The binder covers a patch of 8-oxo-dGTP diphosphatase, from a Saprospiraceae bacterium, where strands meet proline-containing loops and short stretches of helix. This surface mixes charged, aromatic and small nonpolar residues.

Target sequence: MKRIFVVAAMLLRNEQVLLARRGPAQSMPGQWEFPGGKVEAGEEPEAALARELLEELALRIGPPVFFAEVIHCYPAFELRLRAYLVREWEGEPVLHEHAALAWVPPAELLSYGLTAADVPLARKLITFRENPST

Starting nanobody sequence: QVQLQESGGGSVQAGGSLRLSCVASGSTFNIDIMDWYRQAPGKQRELVAGIYIGGKTVYGDFVKGRFTISRDNAKNTVYLQMDSLKPEDTAVYYCAAIKRRTSAIFRPYWGHGTQVTVSS

Co-folded model of the target and the binder:
Amino acid sequence: MKRIFVVAAMLLRNEQVLLARRGPAQSMPGQWEFPGGKVEAGEEPEAALARELLEELALRIGPPVFFAEVIHCYPAFELRLRAYLVREWEGEPVLHEHAALAWVPPAELLSYGLTAADVPLARKLITFRENPST
Amino acid sequence: QVQLQESGGGSVQAGGSLRLSCVASGSTFNIDIMDWYRQAPGKQRELVAGIYIGGKTVYGDFVKGRFTISRDNAKNTVYLQMDSLKPEDTAVYYCAAIKRRTSAIFRPYWGHGTQVTVSS
Repeated sequence: MKRIFVVAAMLLRNEQVLLARRGPAQSMPGQWEFPGGKVEAGEEPEAALARELLEELALRIGPPVFFAEVIHCYPAFELRLRAYLVREWEGEPVLHEHAALAWVPPAELLSYGLTAADVPLARKLITFRENPST
Repeated sequence: QVQLQESGGGSVQAGGSLRLSCVASGSTFNIDIMDWYRQAPGKQRELVAGIYIGGKTVYGDFVKGRFTISRDNAKNTVYLQMDSLKPEDTAVYYCAAIKRRTSAIFRPYWGHGTQVTVSS
């Protein structure tokens, strides 16, 4: 079974997170996802995240913080998907390869038809609260 | 802003057909994508089909050729022809619209939904 390592960003702004709609020519077309991409051979996961966000969204991200990782088995491959919280970046997200972008309150994430691998990550984010005592 | 009104839902026996319609009104001049989603009780909402202003279409894997999305841009209306219906297609079906923007990020507009019930 082929194994793929993918990193994804949960870009947080004004208590919303960015979702990206997959284009009609991609696999799982029209489904929504947290933006990211494959980690290449010899590449560090955080470097892959920065590279993918620059390429896809024209964002230069600040330091990502590990959030969660899921293993999802598709019929043709096993996906290791690692999500990072990202609160700082330079630039504004643009459409290069995605069909649409949306800022979504976490409580509404499951209304978007997410890819199967992103569903458990979205569930975790829905219940996530930063430490309010600080 | 855009208002979406679904119609055409109802009850049908397995193997039957229904045609859903969704009319967009309001500021509709820049709608790029119109979608159908569905949500069964206790499940998350999933994409059924989408159609772009240029006519390209996408379908969820579970559709397997049974449904056809189409669009009349002059009437700001999207249709979903549902054939060979199965009990597992029972859900509330929602229309959604996504506007084209040069640099903008915005949330889809959602309809209120129409119930489809398929009895075995």

Numbering runs sequentially along each chain, without an antibody numbering scheme. All structures and binding effects here are computed, not measured. Each variant makes one swap in the current lead, the best design so far, which at first is the starting nanobody.

We begin in the binder's CDR1, with I to A at position 33. Here's the deal with this variant: it is predicted to bind far worse. I33 rests against target R21, and with alanine the model finds no reliable way to place the binder. Arginine has a nonpolar stem, and a lone methyl group is probably too short to cover it.

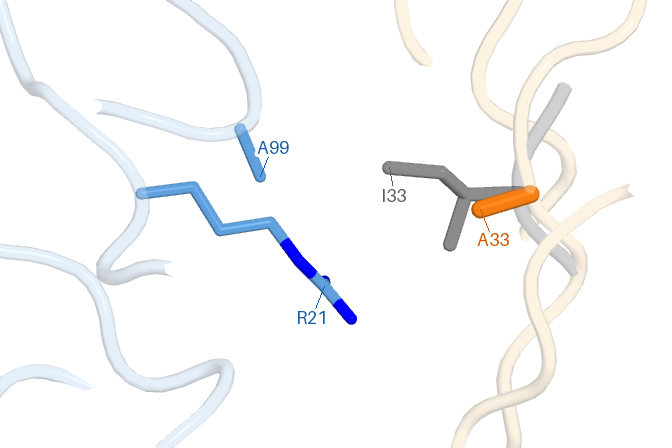
I to A at position 33, laid onto the earlier pose near target R21 and A99, with the old side chain gray, the new one orange and target residues blue. Only one of the repeated predictions is pictured each time, with dashes for its possible hydrogen bonds; the text follows the consensus of the predictions, so the two can differ.

Next comes I to V at position 33. Predicted affinity goes down sharply. Valine keeps the branched shape and is only one carbon smaller, yet it just grazes target R21. Together with alanine, this suggests that the position needs isoleucine's reach.

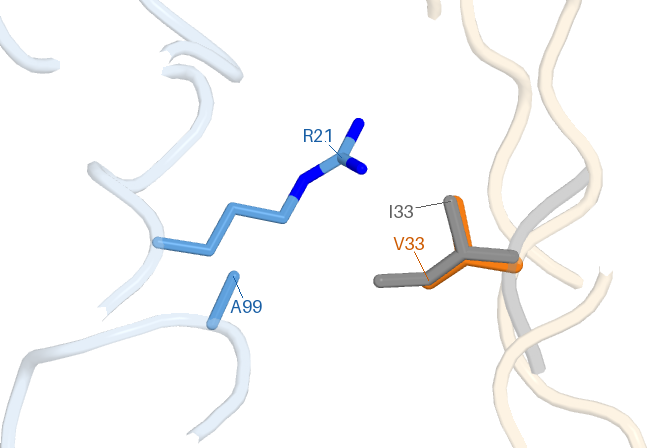
I to V at position 33, with target R21 and A99.

With R to S at position 107, in CDR3, binding is expected to stay about level with the current lead. R107 lies against target W103 and P105 and forms a salt bridge with target E108, whereas serine only brushes target A102, W103 and Y112. The bridge seems to add little, perhaps because water competes for both charges. The lead keeps arginine.

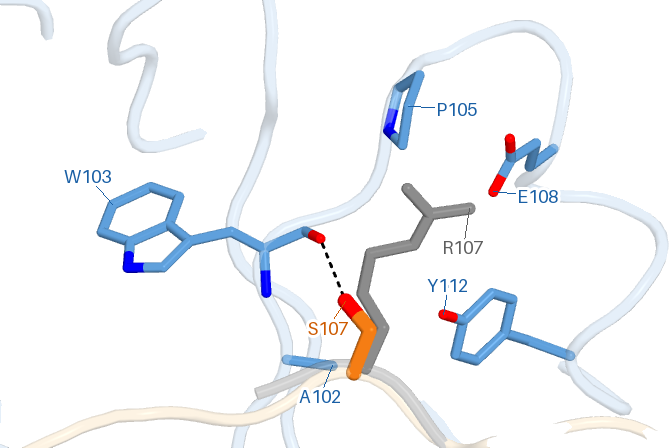
R to S at position 107, with target A102, W103, P105, E108 and Y112.

Setting T to A at position 57 against the current lead gives roughly a tie in predicted binding. Neither side chain at this CDR2 position makes lasting contact with the target, so there appears to be little to gain or lose. Threonine stays.

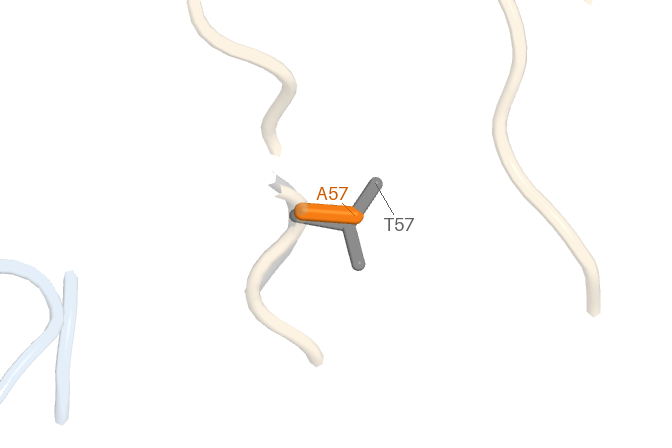
T to A at position 57, with no target residue close enough to draw.

Back in CDR1, the variant with D to Y at position 35 is modelled to bind far worse. D35 forms a salt bridge with target R21, and with tyrosine no dependable complex emerges. The swap removes a negative charge and adds a bulky ring, and either could be responsible.

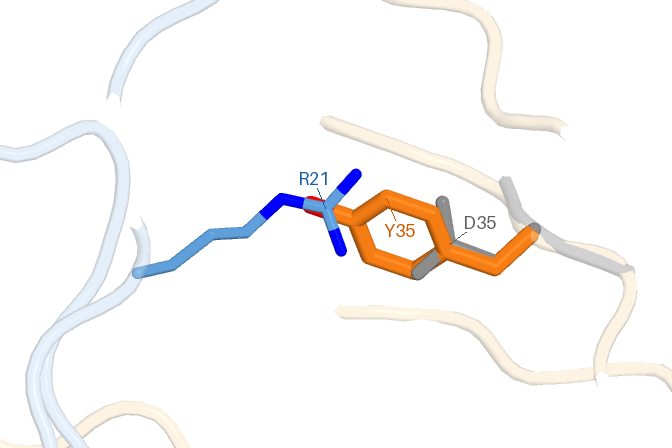
D to Y at position 35, laid onto the earlier pose beside target R21.

For V to F at position 58, in CDR2, predicted affinity falls steeply. V58 nestles against target P24 and P29, while the phenylalanine variant cannot be placed with confidence. Prolines make a loop stiff, so this one may be unable to make room for a large ring.

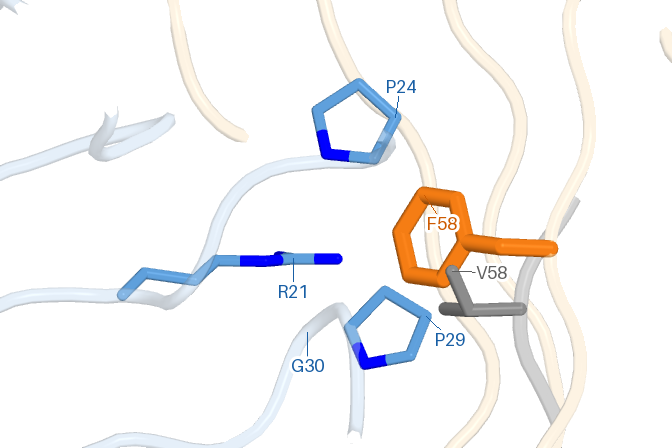
V to F at position 58, with target R21, P24, P29 and G30.

Once K to T at position 56 is made, also in CDR2, binding is expected to increase. Both side chains lean on target P24, so the contacts alone do not explain the gain. A compact threonine may settle against the proline ring more easily than a long, flexible, charged lysine. This variant becomes the current lead, and T56 is carried forward.

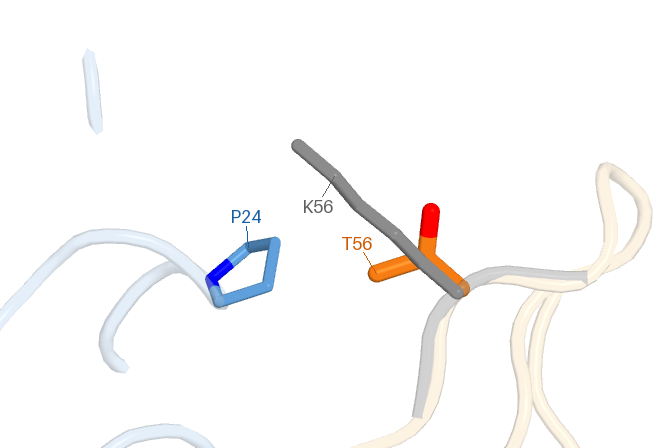
K to T at position 56, with target P24.

In CDR3, I to P at position 98 versus the current lead gives a large predicted advantage to the lead. In that design I98 presses against target W32, and proline leaves the binder's placement uncertain. Proline removes a backbone NH and restricts the chain, so it may distort the base of CDR3 as well as giving up nonpolar contact.

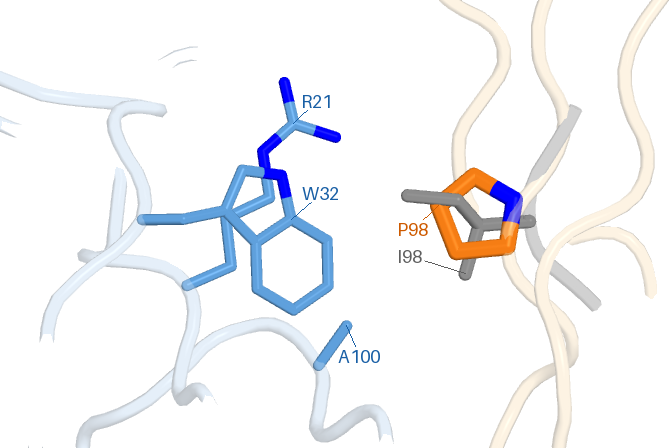
I to P at position 98, with target R21, W32 and A100.

The variant with S to E at position 103, further along CDR3, is predicted to bind about the same. Neither residue holds a steady contact with the target, which probably leaves the new charge in water. Binder W110 picks up a contact with target Y112 without evident benefit, and the swap is not kept.

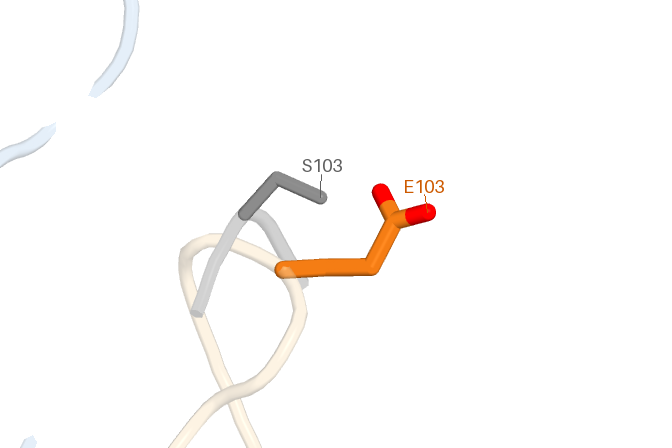
S to E at position 103, with no target residue close enough to draw.

For I to E at position 105, predicted affinity is essentially unchanged. This CDR3 isoleucine lies along target L101, A102 and W103, while glutamate only skims target W103. Losing so much nonpolar contact might seem costly, and the contacts do not explain why it is tolerated. The lead keeps isoleucine.

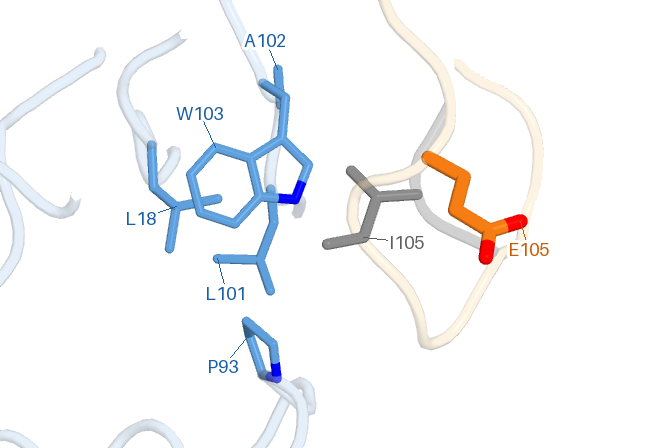
I to E at position 105, with target L18, P93, L101, A102 and W103.

With D to S at position 35, binding is expected to drop far below that of the current lead. The salt bridge to target R21 is gone, and again no reliable binding arrangement is found. Serine is small, so crowding cannot account for both swaps here. Their shared loss of negative charge is the likelier cause.

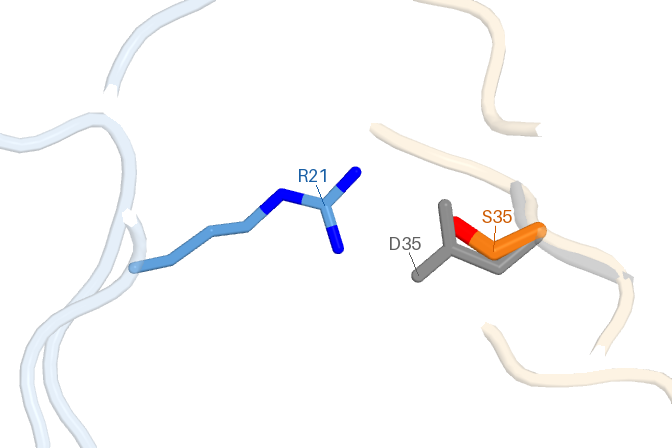
D to S at position 35, laid onto the earlier pose beside target R21.

Comparing Y to K at position 52 with the current lead, predicted binding strongly favors the lead. This CDR2 tyrosine sits against target P24 and A99, and the lysine variant yields no trustworthy complex. Lysine has no flat face to offer the proline, and its positive charge may be unwelcome near target R21.

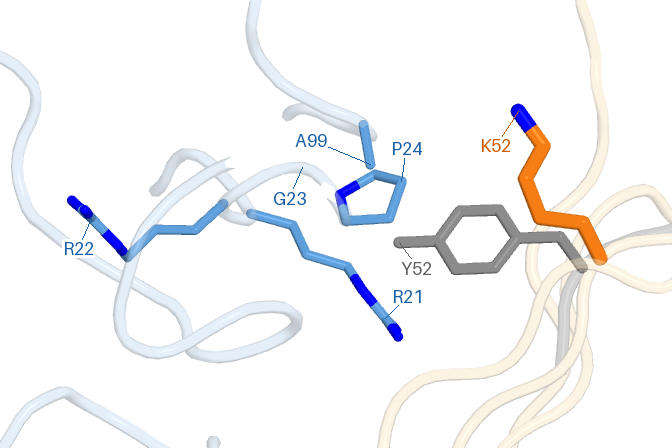
Y to K at position 52, with target R21, R22, G23, P24 and A99.

Here's how Y to W at position 52 fares: it is modelled to bind about the same. Tryptophan preserves the contacts with target P24 and A99, although binder I33 loses touch with target R21 and binder Y37 loses its hydrogen bond to that arginine. The broad ring may make up for these losses. Tyrosine stays in the lead.

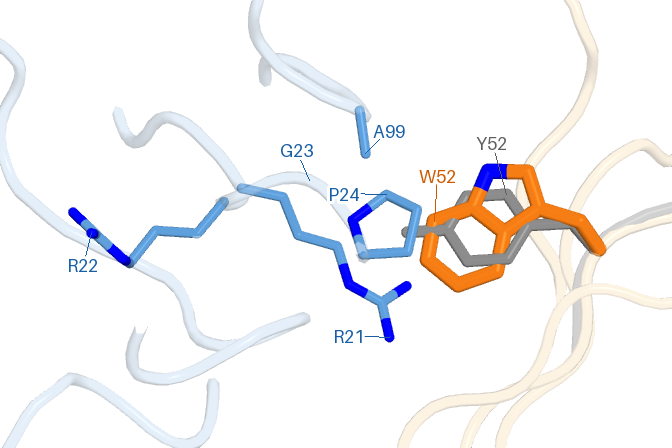
Y to W at position 52, with target R21, R22, G23, P24 and A99.

We return to I to V at position 33, now alongside T56. Predicted affinity goes down by a wide margin. Valine again hardly reaches target R21, and the binder also loses the hydrogen bond from Y37 to target R21 and the contact between P108 and target W32. Seeing the penalty in two backgrounds strengthens the case for isoleucine.

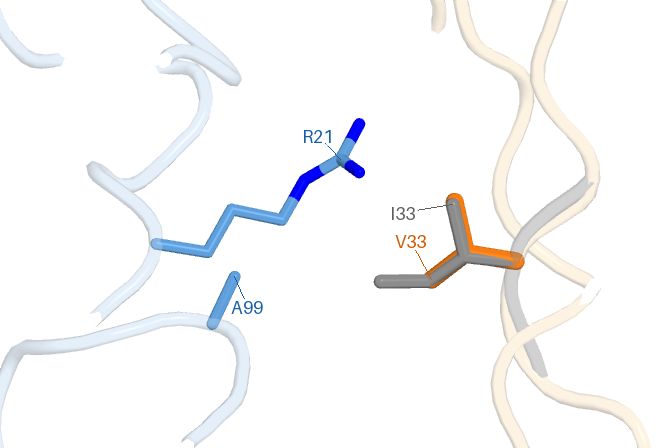
I to V at position 33, with target R21 and A99.

Once Y to F at position 52 is made, binding is expected to decrease greatly. The ring still meets target P24 and A99 and adds target G30, but binder Y37 loses its hydrogen bond to target R21 and binder V58 leaves target P24. Only a hydroxyl has been removed, which hints that a polar group matters here. Tryptophan's ring NH might serve a similar purpose.

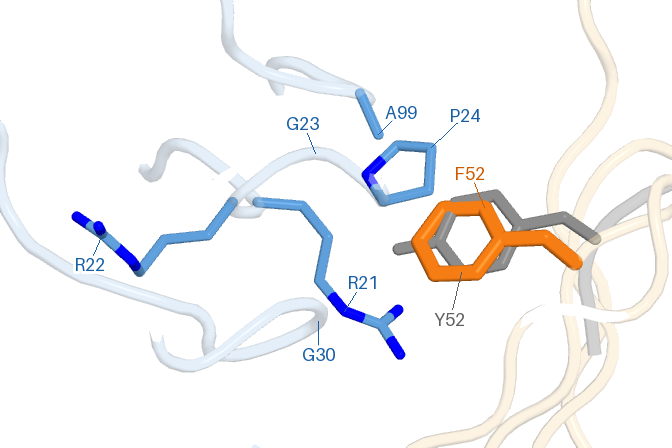
Y to F at position 52, with target R21, R22, G23, P24, G30 and A99.

Between Y to H at position 52 and the current lead, the predicted advantage lies heavily with the lead. Histidine keeps no steady hold on the target, and binder P108 parts from target W32. Although polar and aromatic, histidine is probably too small. Taken together, the swaps here suggest a need for a large ring that also carries a polar group.

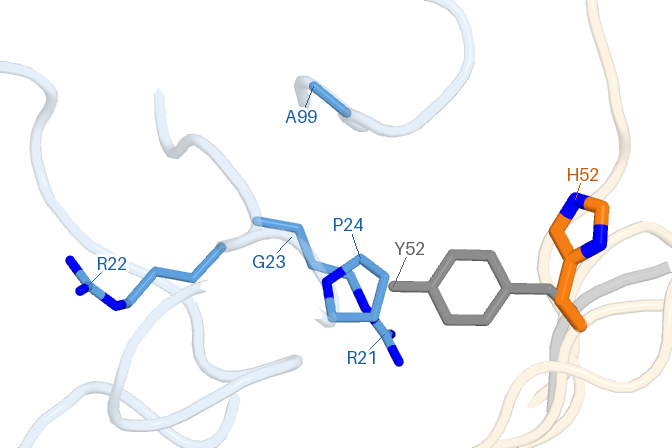
Y to H at position 52, with target R21, R22, G23, P24 and A99.

In CDR3, the variant with P to I at position 108 is predicted to bind far better. Both residues contact target W32 and Y112, but the surroundings shift. Binder A104 now touches target V94 and forms a backbone-to-backbone hydrogen bond with target L101, and binder Y52 gains a hydrogen bond to target R21. Meanwhile binder Y37 loses its bond to target R21, binder I98 leaves target W32, and binder R107 leaves target W103.

Removing proline's constraint plausibly lets CDR3 line up with the target strand, while isoleucine still supplies a nonpolar surface for the aromatic rings. This variant becomes the current lead.

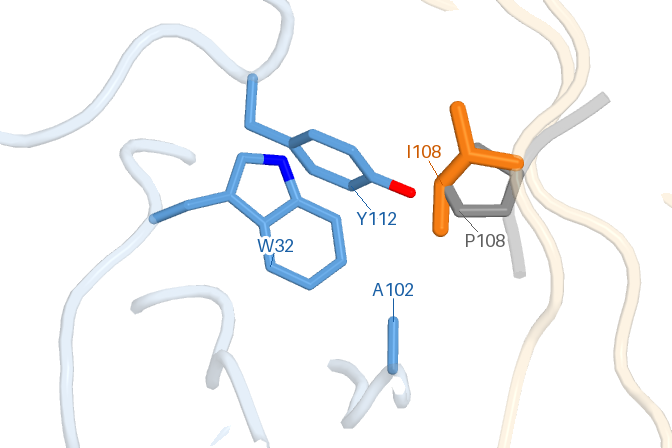
P to I at position 108, with target W32, A102 and Y112.

The best design overall carries K to T at position 56 and P to I at position 108. It is predicted to bind far better than the starting nanobody, with a confidently modelled interface.

Final sequence: QVQLQESGGGSVQAGGSLRLSCVASGSTFNIDIMDWYRQAPGKQRELVAGIYIGGTTVYGDFVKGRFTISRDNAKNTVYLQMDSLKPEDTAVYYCAAIKRRTSAIFRIYWGHGTQVTVSS

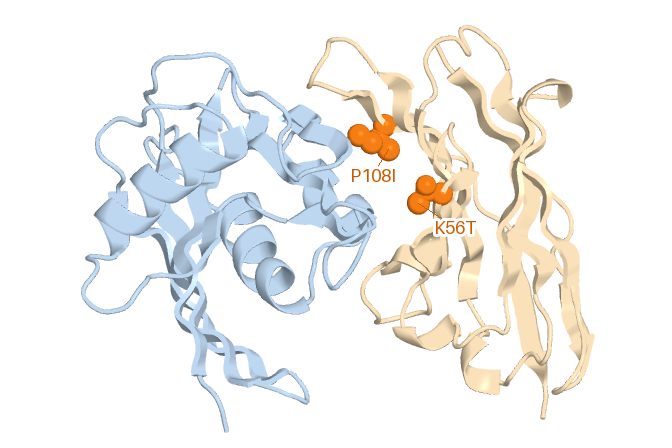
The final complex, with the target pale blue, the binder pale orange and the side chains that differ from the start as orange spheres.

The predictions favor a binder organized around target R21, with a negative charge at position 35, isoleucine's reach at 33, and a large ring bearing a polar group at 52. Against the target loop holding P24 and P29, they favor compact side chains, threonine at 56 and valine at 58.

In CDR3, they favor isoleucine over proline at both 98 and 108, the latter facing target W32 and Y112. The best model also pairs the backbones of binder A104 and F106 with target L101. Binder framework residues Y37, Q44, R45, L47 and W110 complete the interface, though no swap tests them. Binder positions 57, 103, 105 and 107 each tolerated the one swap tried, all before the change at 108.

The changes to avoid, by these predictions, are shortening the binder's side chain at 33, removing the charge at 35, putting a bulky ring at 58, placing proline at 98 or 108, and using lysine, phenylalanine or histidine at 52.